# An antibody Fv against a Metabacillus DUF2521 protein

The surface covered by this binder was a largely helical patch on a DUF2521 family protein from Metabacillus, with aliphatic and aromatic side chains lying among charged and polar ones. The target sequence may represent a single domain of the protein.

Target: MNEIISLKQKRHQKELKYEKRMLRELSLAEIKTEIDTCFGGFSNIVKKPVIEDGCVDFAIESFLLGAKYSKFGYLGESMNQVNKRCQIEERQIIDEMFDYFLNFGKMNDQNISFDEIYIACEFYVHNWWKQGYLKGEKRYKLRLH

Starting Fv: VH: QVQLVQSGAEVKKPGSSVKVSCKASGGNFKLFIFSWVRQAPGQGLEWMGWINDFLFRDNYAQKFQGRVIITADESSNTAYMELNSLKSEDTAVYYCAKLNLLGSGGSSFSFRGGFDIWGQGTMVTVSS VL: DIVLTQTPLSLPVSLGDQASISCRSSQSLLNSNGNTYLHWYLQKPGQSPKLLIYKVSNRFSGVPDRFSGSGSGTDFTLKISRVEAEDLGVYFCSQSQEKYTRTFGAGTKLELK

In silico complex, binder last:
């Protein structure tokens, strides 16, 4: 019992160290640039600080998901095959981001197509997933053993 | 600035397959939706399907479901259309066309834009 | 599937004439976002199609202002105020209101009388 708990604690600490290292690869300036690219056309949405903060959080979550699964790319799978492994998890992030925009981004602008916002969320999450995947795969390739 | 250059004309026998390429130069490939549209001699335009490789998304017109395979390769900035089980009715010029996900005005994401750039077309002749 | 019906199928003109081409849709092309997804293309002889008008009335870059589009719902019109030789060819309307699909009208051939 105690040895099993100690092993779980060691794995948890290893995961936290990995995440901290991967997050050092993220630039807040790059995230803000991508927010502008994906959501700049929804100007009344992007101006709210709560929306920008949410976008930063979704970028981090998407990046870490890509990094988490990047070992399969190192082991020889294509990026598309690896994405399919976590497709449900990624879809959940996209759906959460979309719901976030509906709840906190909903403005006086009634001309916004929800399909367009969803596509933008999809593109944004995929972008950060791919960035995390690429950085994680590179880190695996540089490790000895 | 953006150009789409397609592979050359092909003559095929019934029952065979054809694969047409469409190379993009300029622009941001990850934002492009590539569509394939064909035109039989003396006929109108017929949409076949589309792809966006960045999103891992594609869709096919029901008429072509199961016979057409549309792919893209971001590393070479090239989209492909493969049509299987060719018949004489498939004799046509095959165009690739693209739209930008940010639309013509570049303000918000949409799959519903017009096709702003077209390739030169690829004549595929299916003769028995 | 949304069907687009163009009239006329052939439009003989003299240079300098005004020309008018109709496109009717089997369903409304108005989206809940307020946009209407009807586009116009010109295919000159021996060339690929080129975008003229997007979303009913917006001229694409480089398109002369003698081209104008109008209409709403299911009825749309492309007008050319003064036909020039470079305007000859086949005009297609197209819809993108159906999610992820496209359809085209049969085309209207603008030709010299």
């Amino acid at each position: 019992m105690n040895e099993i708990i100690s092993l779980k604690q060691k794995r948890h600490q290893k995961e936290l160290k990995y995440e901290k290292r991967m997050l050092r690869e993220l630039s807040l300036a790059e995230i803000k640039t991508e927010i502008d690219t994906c959501f700049g056309g929804f100007s009344n949405i992007v101006k709210k600080p709560v929306i920008e903060d949410g976008c930063v959080d979704f970028a981090i979550e998407s990046f870490l998901l890509g990094a988490k699964y990047s070992k399969f790319g190192y082991l020889g799978e294509s990026m598309n095959q690896v994405n399919k492994r976590c497709q449900i998890e990624e879809r959940q992030i996209i759906d959460e981001m979309f719901d976030y925009f509906l709840n906190f981004g909903k403005m006086n602008d009634q001309n916004i197509s929800f399909d367009e916002i969803y596509i933008a969320c999809e593109f944004y999450v995929h972008n950060w997933w791919k960035q995390g995947y690429l950085k994680g795969e590179k880190r695996y390739k540089l490790r000895l053993h | 600035q953006v150009q789409l250059v397609q592979s050359g004309a092909e003559v095929k026998k019934p029952g065979s397959s054809v694969k047409v390429s469409c190379k993009a130069s300029g622009g941001n490939f990850k934002l492009f939706i590539f569509s394939w549209v064909r035109q039989a001699p003396g006929q109108g335009l017929e949409w076949m399907g589309w792809i966006n490789d960045f999103l891992f998304r594609d869709n096919y017109a029901q008429k072509f479901q199961g016979r057409v395979i549309i792919t893209a390769d971001e590393s070479s900035n090239t989209a492909y259309m493969e049509l299987n089980s060719l018949k004489s009715e498939d004799t046509a010029v095959y165009y690739c066309a693209k739209l930008n996900l940010l639309g013509s005005g570049g303000s918000s994401f949409s799959f519903r834009g017009g096709f702003d750039i077209w390739g030169q077309g690829t004549m595929v002749t299916v003769s028995s | 599937d949304i069907v687009l019906t163009q009239t006329p199928l052939s439009l003989p003109v003299s240079l300098g004439d005004q020309a008018s081409i109709s496109c009717r849709s089997s369903q409304s092309l108005l989206n809940s976002n307020g946009n209407t997804y009807l586009h116009w293309y010109l295919q000159k002889p021996g060339q690929s199609p080129k975008l003229l008008i997007y979303k009913v009335s917006n001229r694409f870059s480089g398109v002369p202002d003698r081209f104008s589009g109008s209409g709403s719902g299911t009825d749309f019109t492309l007008k050319i105020s003064r036909v020039e030789a470079e305007d000859l060819g086949v005009y297609f309307c197209s819809q993108s209101q159906e999610k992820y699909t496209r359809t085209f009208g049969a085309g209207t051939k603008l030709e010299l009388k």

Every structure and every effect on binding described here came from a prediction model, and none was measured.

The prefixes H: and L: mark the binder's heavy and light chains, and unprefixed residues belong to the target. Numbering is sequential along each chain. Each mutant was made from, and compared with, the best design so far, called the incumbent.

## H:F54Y

In CDR-H2 of the starting design, H:Phe54 packed against Phe123, His126, Asn127 and Lys130, with a backbone hydrogen bond to Lys130. According to the prediction, tyrosine made the binder no better or worse at holding the target, and the incumbent stayed.

The tyrosine added a hydrogen bond to Asn127 and a backbone hydrogen bond to His126, but stopped packing on His126. Elsewhere, H:Ser108 lost its bond to Glu116. Gains and losses may have cancelled.

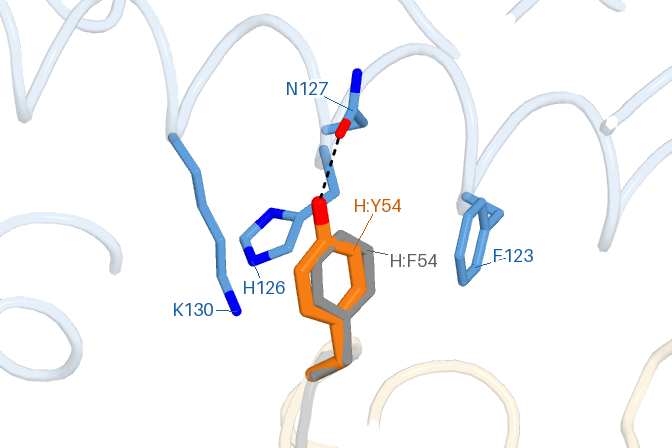
H:F54Y beside Phe123, His126, Asn127 and Lys130, with the old side chain in gray, the new one in orange and target residues in blue. Only one of the repeated predictions is pictured each time, with dashes for its possible hydrogen bonds; the discussion ignores those that don't recur across predictions.

## H:K30R

H:Lys30, in CDR-H1, packed only on Phe123. Swapping in arginine was predicted to give a stronger binder, and this mutant became the incumbent.

The arginine kept the Phe123 contact while forming a salt bridge with Glu34 and a hydrogen bond to Asn127. Its longer reach and branched guanidinium group probably let it serve both polar partners, outweighing the loss of a hydrogen bond between L:Tyr37 and Glu116.

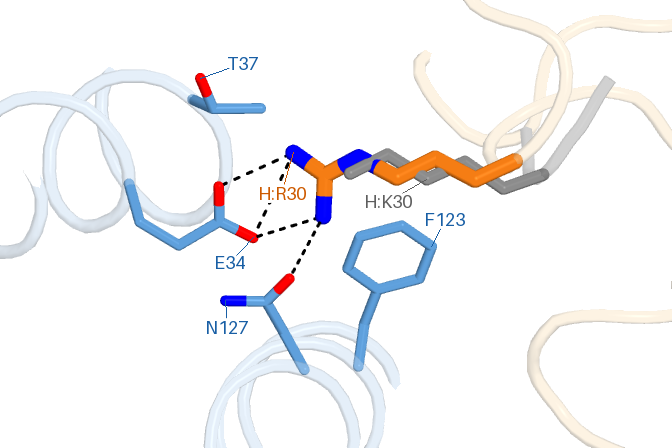
H:K30R with Glu34, Thr37, Phe123 and Asn127.

## H:S107G

H:Ser107, in CDR-H3, had no steady target contact in the incumbent. With glycine there, the model returned essentially unaltered binding, and the substitution was not kept.

The glycine only grazed Gly41, and H:Ser108 lost its packing on Phe42. The serine side chain had apparently contributed little.

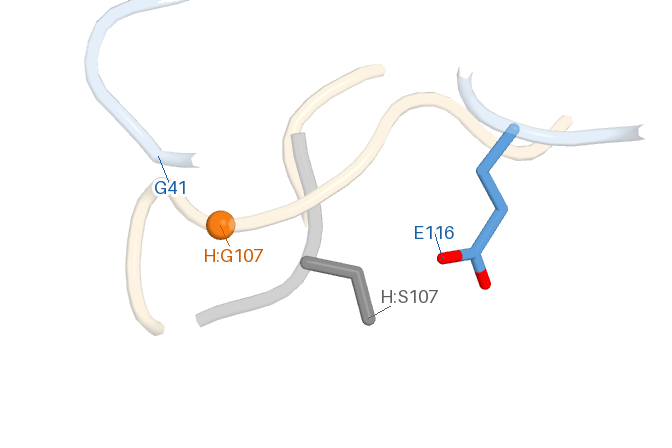
H:S107G near Gly41 and Glu116.

## H:F54Y alongside H:Arg30

Tyrosine was tried again at position 54, where the phenylalanine still packed on Phe123, His126, Asn127 and Lys130 and now made a backbone hydrogen bond to His126. The predicted interface was worse than that of the incumbent, which was retained.

The tyrosine again bonded to Asn127, but this time both the packing and the backbone bond with His126 were lost. Since H:Arg30 already engaged Asn127, another bond there may have been poor compensation. The same substitution could thus fare differently as its neighbours changed.

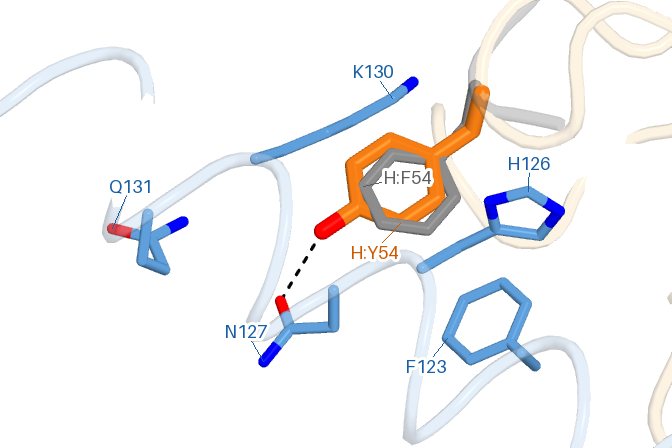
H:F54Y with Phe123, His126, Asn127, Lys130 and Gln131.

## H:S108T

H:Ser108, in CDR-H3, lay against Phe42. In silico, the affinity of the threonine mutant was on par with that of the incumbent, so serine remained.

The threonine packed on Glu116 instead. Its extra methyl group seemed merely to trade one peripheral contact for another.

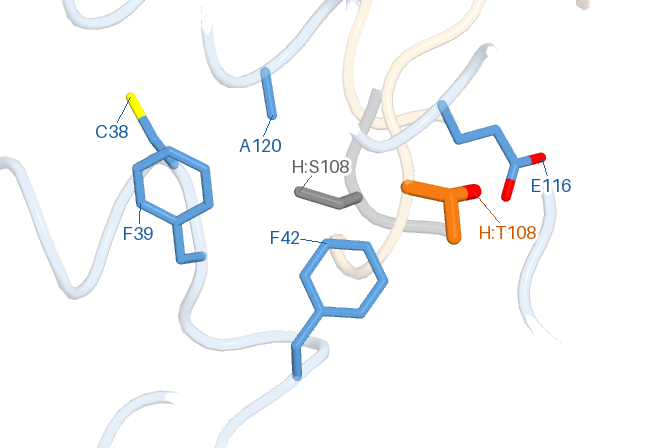
H:S108T among Cys38, Phe39, Phe42, Glu116 and Ala120.

## H:L101W

H:Leu101, also in CDR-H3, packed on Phe123. After its replacement by tryptophan, the binder was expected to bind about as before, and the incumbent stood.

The indole reached Ile119 as well as Phe123, but the pose shifted. H:Leu102 gained Cys38 and Ile119, while H:Phe54 lost its packing on Lys130, H:Ser108 on Phe42 and H:Phe109 on Cys38. H:Arg57 also came near the like charge of Arg91. The added bulk appeared to redistribute contacts without net benefit.

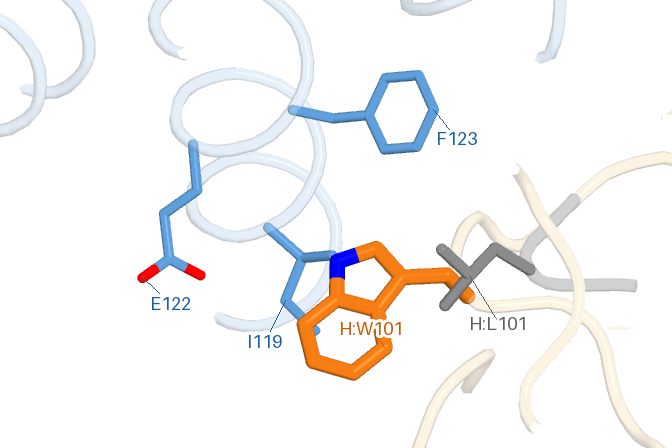
H:L101W with Ile119, Glu122 and Phe123.

## H:L55Y

H:Leu55, in CDR-H2, rested against Phe123 and His126. By the prediction, tyrosine made the binder worse at holding the target, and it was discarded.

The model could not place this mutant with confidence, so its contacts are unknown. A long, rigid ring with a polar tip may have fitted poorly where the compact leucine had sat.

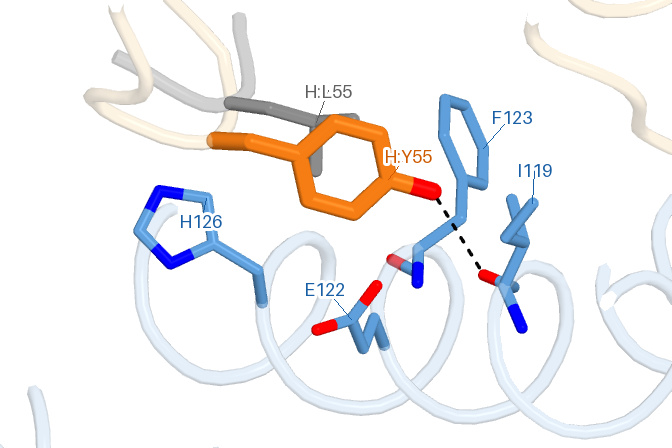
H:L55Y with Ile119, Glu122, Phe123 and His126.

## H:R30S

H:Arg30 formed the salt bridge with Glu34, packed on Phe123 and bonded to Asn127. Swapping in serine left a far weaker binder in the prediction, and arginine was kept.

No reliable pose emerged. Short and uncharged, serine could presumably supply neither the salt bridge nor the packing on Phe123 that even lysine had offered.

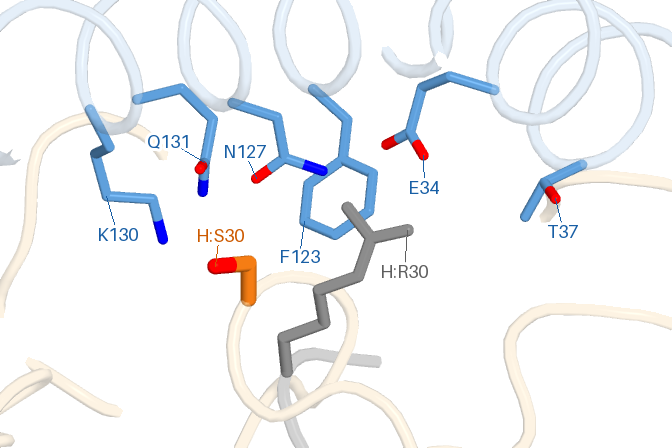
H:R30S with Glu34, Thr37, Phe123, Asn127, Lys130 and Gln131.

## H:S110R

H:Ser110, in CDR-H3, only brushed Glu116 and Ile119. For arginine, the model indicated severely impaired binding, and the incumbent was unchanged.

The docking was too uncertain for contacts to be read. Although Glu116 might seem a natural partner for a positive charge, there may have been no room for so long a side chain. A lightly touching residue was not necessarily free to change.

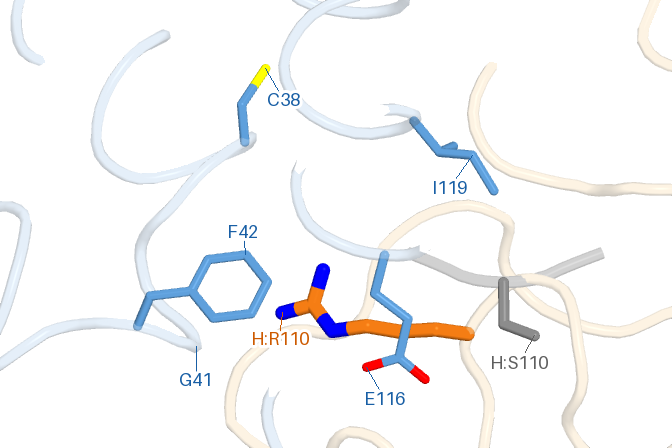
H:S110R near Cys38, Gly41, Phe42, Glu116 and Ile119.

## H:F115L

H:Phe115, near the end of CDR-H3, made no lasting contact with the target. The computed interface of the leucine mutant was about equal to the incumbent's, and the substitution was not carried forward.

Leucine likewise stayed clear of the target, and either hydrophobic residue seemed adequate to support the loop.

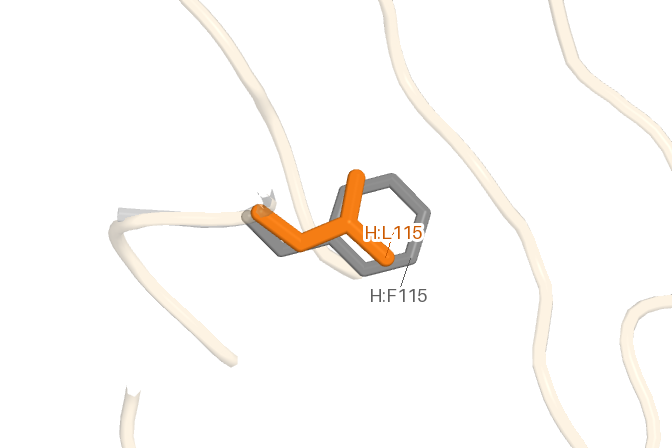
H:F115L, with no target residue close enough to be drawn.

## H:F56W

H:Phe56, in CDR-H2, packed on Met79, Asn80, Asn83 and His126. In silico, the tryptophan mutant's affinity improved, and it became the incumbent.

Tryptophan preserved those contacts and also reached Lys130, which the phenylalanine had touched in the starting design but no longer did. The broader indole probably covered this patch more fully, as flat rings pack well against amides and the aliphatic stem of lysine.

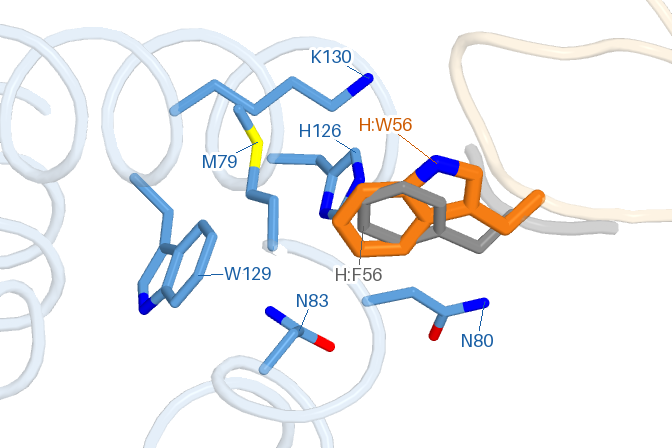
H:F56W with Met79, Asn80, Asn83, His126, Trp129 and Lys130.

## H:F54M

H:Phe54 packed on Phe123, His126, Asn127 and Lys130, with backbone hydrogen bonds to His126 and Lys130. After the change to methionine, the binder was predicted to bind more loosely, and phenylalanine stayed.

Methionine lost both contacts with His126 and kept the rest. H:Leu55 also left His126, and H:Arg30 lost its bond to Asn127. New packing of H:Leu55 on Glu122 and H:Phe109 on Phe42 apparently did not compensate, while the bond to Glu116 simply passed from H:Ser108 to H:Ser110. Both unfavorable results at position 54 involved losing His126 altogether, which suggests that this contact mattered.

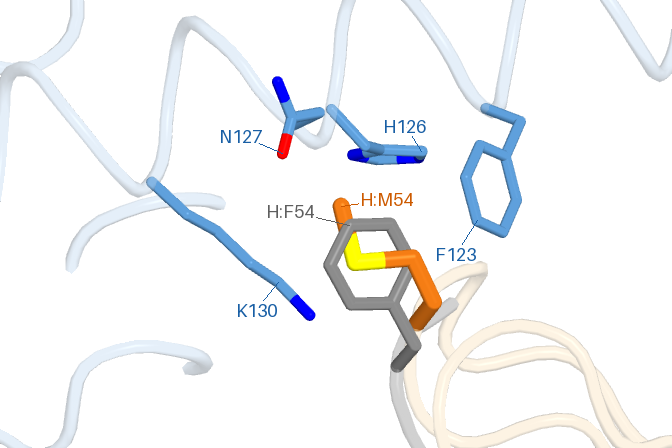
H:F54M with Phe123, His126, Asn127 and Lys130.

## H:L55A

H:Leu55 still lay against Phe123 and His126. According to the prediction, alanine made the binder far worse at holding the target, and it was rejected.

The pose shifted, leaving the alanine on Lys84. H:Arg30 and H:Phe54 both came off Phe123, and H:Arg30 lost Asn127 and packed on Gln131, while H:Leu31 met Glu34 and Thr37. Taken with the tyrosine result, this suggested that a medium-sized hydrophobic side chain here helped seat the whole binder.

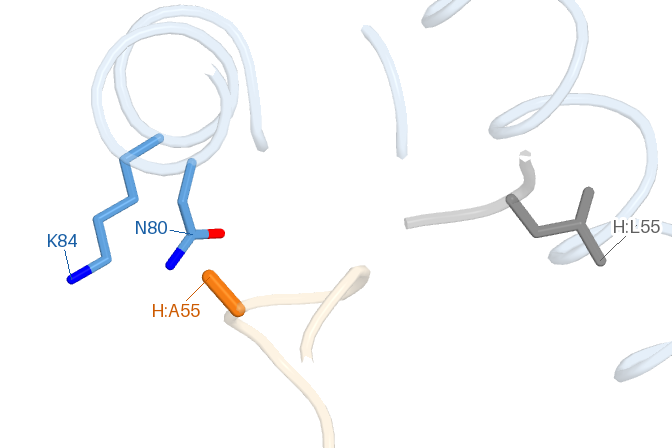
H:L55A with Asn80 and Lys84, the old binder laid onto the new pose.

## L:K99E

L:Lys99, in CDR-L3, had no steady contact with the target. Swapping in glutamate was predicted to yield a stronger binder, and this mutant became the incumbent.

The glutamate made no steady contact either, but the CDR-H3 contacts changed. H:Leu101 gained Ile119, and H:Leu102 took over Cys38 and Ile119 from H:Phe109, while H:Ser108 lost a hydrogen bond to Glu116. The charge reversal may have influenced the neighbouring loop, but the contacts alone did not explain the gain.

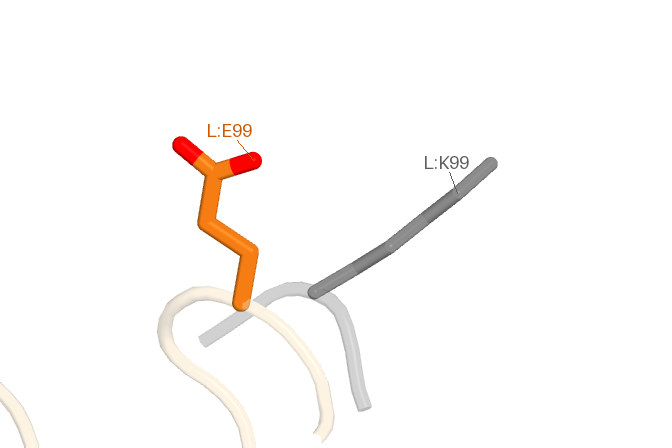
L:K99E, with the old binder laid onto the new pose and no target residue close enough to be drawn.

## What the target wants from a binder

The best design overall carried H:K30R, H:F56W and L:K99E. It was predicted to bind far better than the starting Fv, through a confidently modelled interface.

Final Fv: VH: QVQLVQSGAEVKKPGSSVKVSCKASGGNFRLFIFSWVRQAPGQGLEWMGWINDFLWRDNYAQKFQGRVIITADESSNTAYMELNSLKSEDTAVYYCAKLNLLGSGGSSFSFRGGFDIWGQGTMVTVSS VL: DIVLTQTPLSLPVSLGDQASISCRSSQSLLNSNGNTYLHWYLQKPGQSPKLLIYKVSNRFSGVPDRFSGSGSGTDFTLKISRVEAEDLGVYFCSQSQEEYTRTFGAGTKLELK

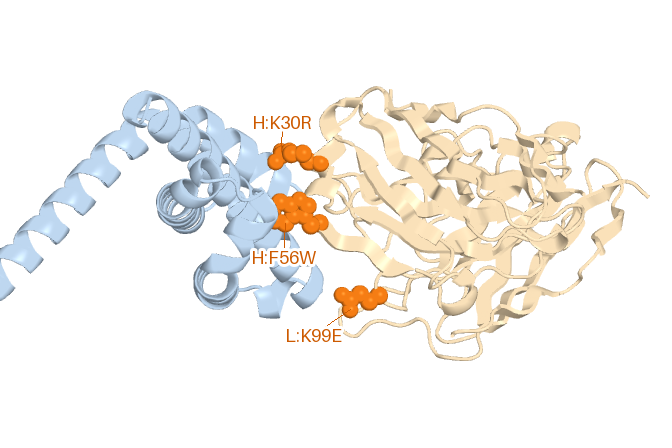
The whole final complex, with the target in pale blue, the binder in pale orange and the side chains of H:K30R, H:F56W and L:K99E as orange spheres.

The predictions favored a hydrophobic cluster around Phe123, supplied by H:Leu31, H:Phe54, H:Leu55, H:Leu101, H:Leu102 and the stem of H:Arg30. The two CDR-H3 leucines and H:Phe111 also covered Ile119, with H:Leu102 extending to Cys38 and Ala120. Around His126, the preferred side chains were a plain phenyl ring at H:54, a medium-sized aliphatic group at H:55 and a broad indole at H:56.

At the margins, the predictions favored arginine at H:30, able to reach both Glu34 and Asn127. H:Arg57 paired with Glu122 and L:Asn33 touched Ser113, although neither was varied. Glutamate was preferred to lysine at L:99, apparently for indirect reasons.

The changes to avoid, by these predictions, were a short side chain at H:30, alanine or tyrosine at H:55, arginine at H:110, and replacements at H:54 that gave up His126. The substitutions tried at H:101, H:107, H:108 and H:115 were tolerated but brought no predicted gain.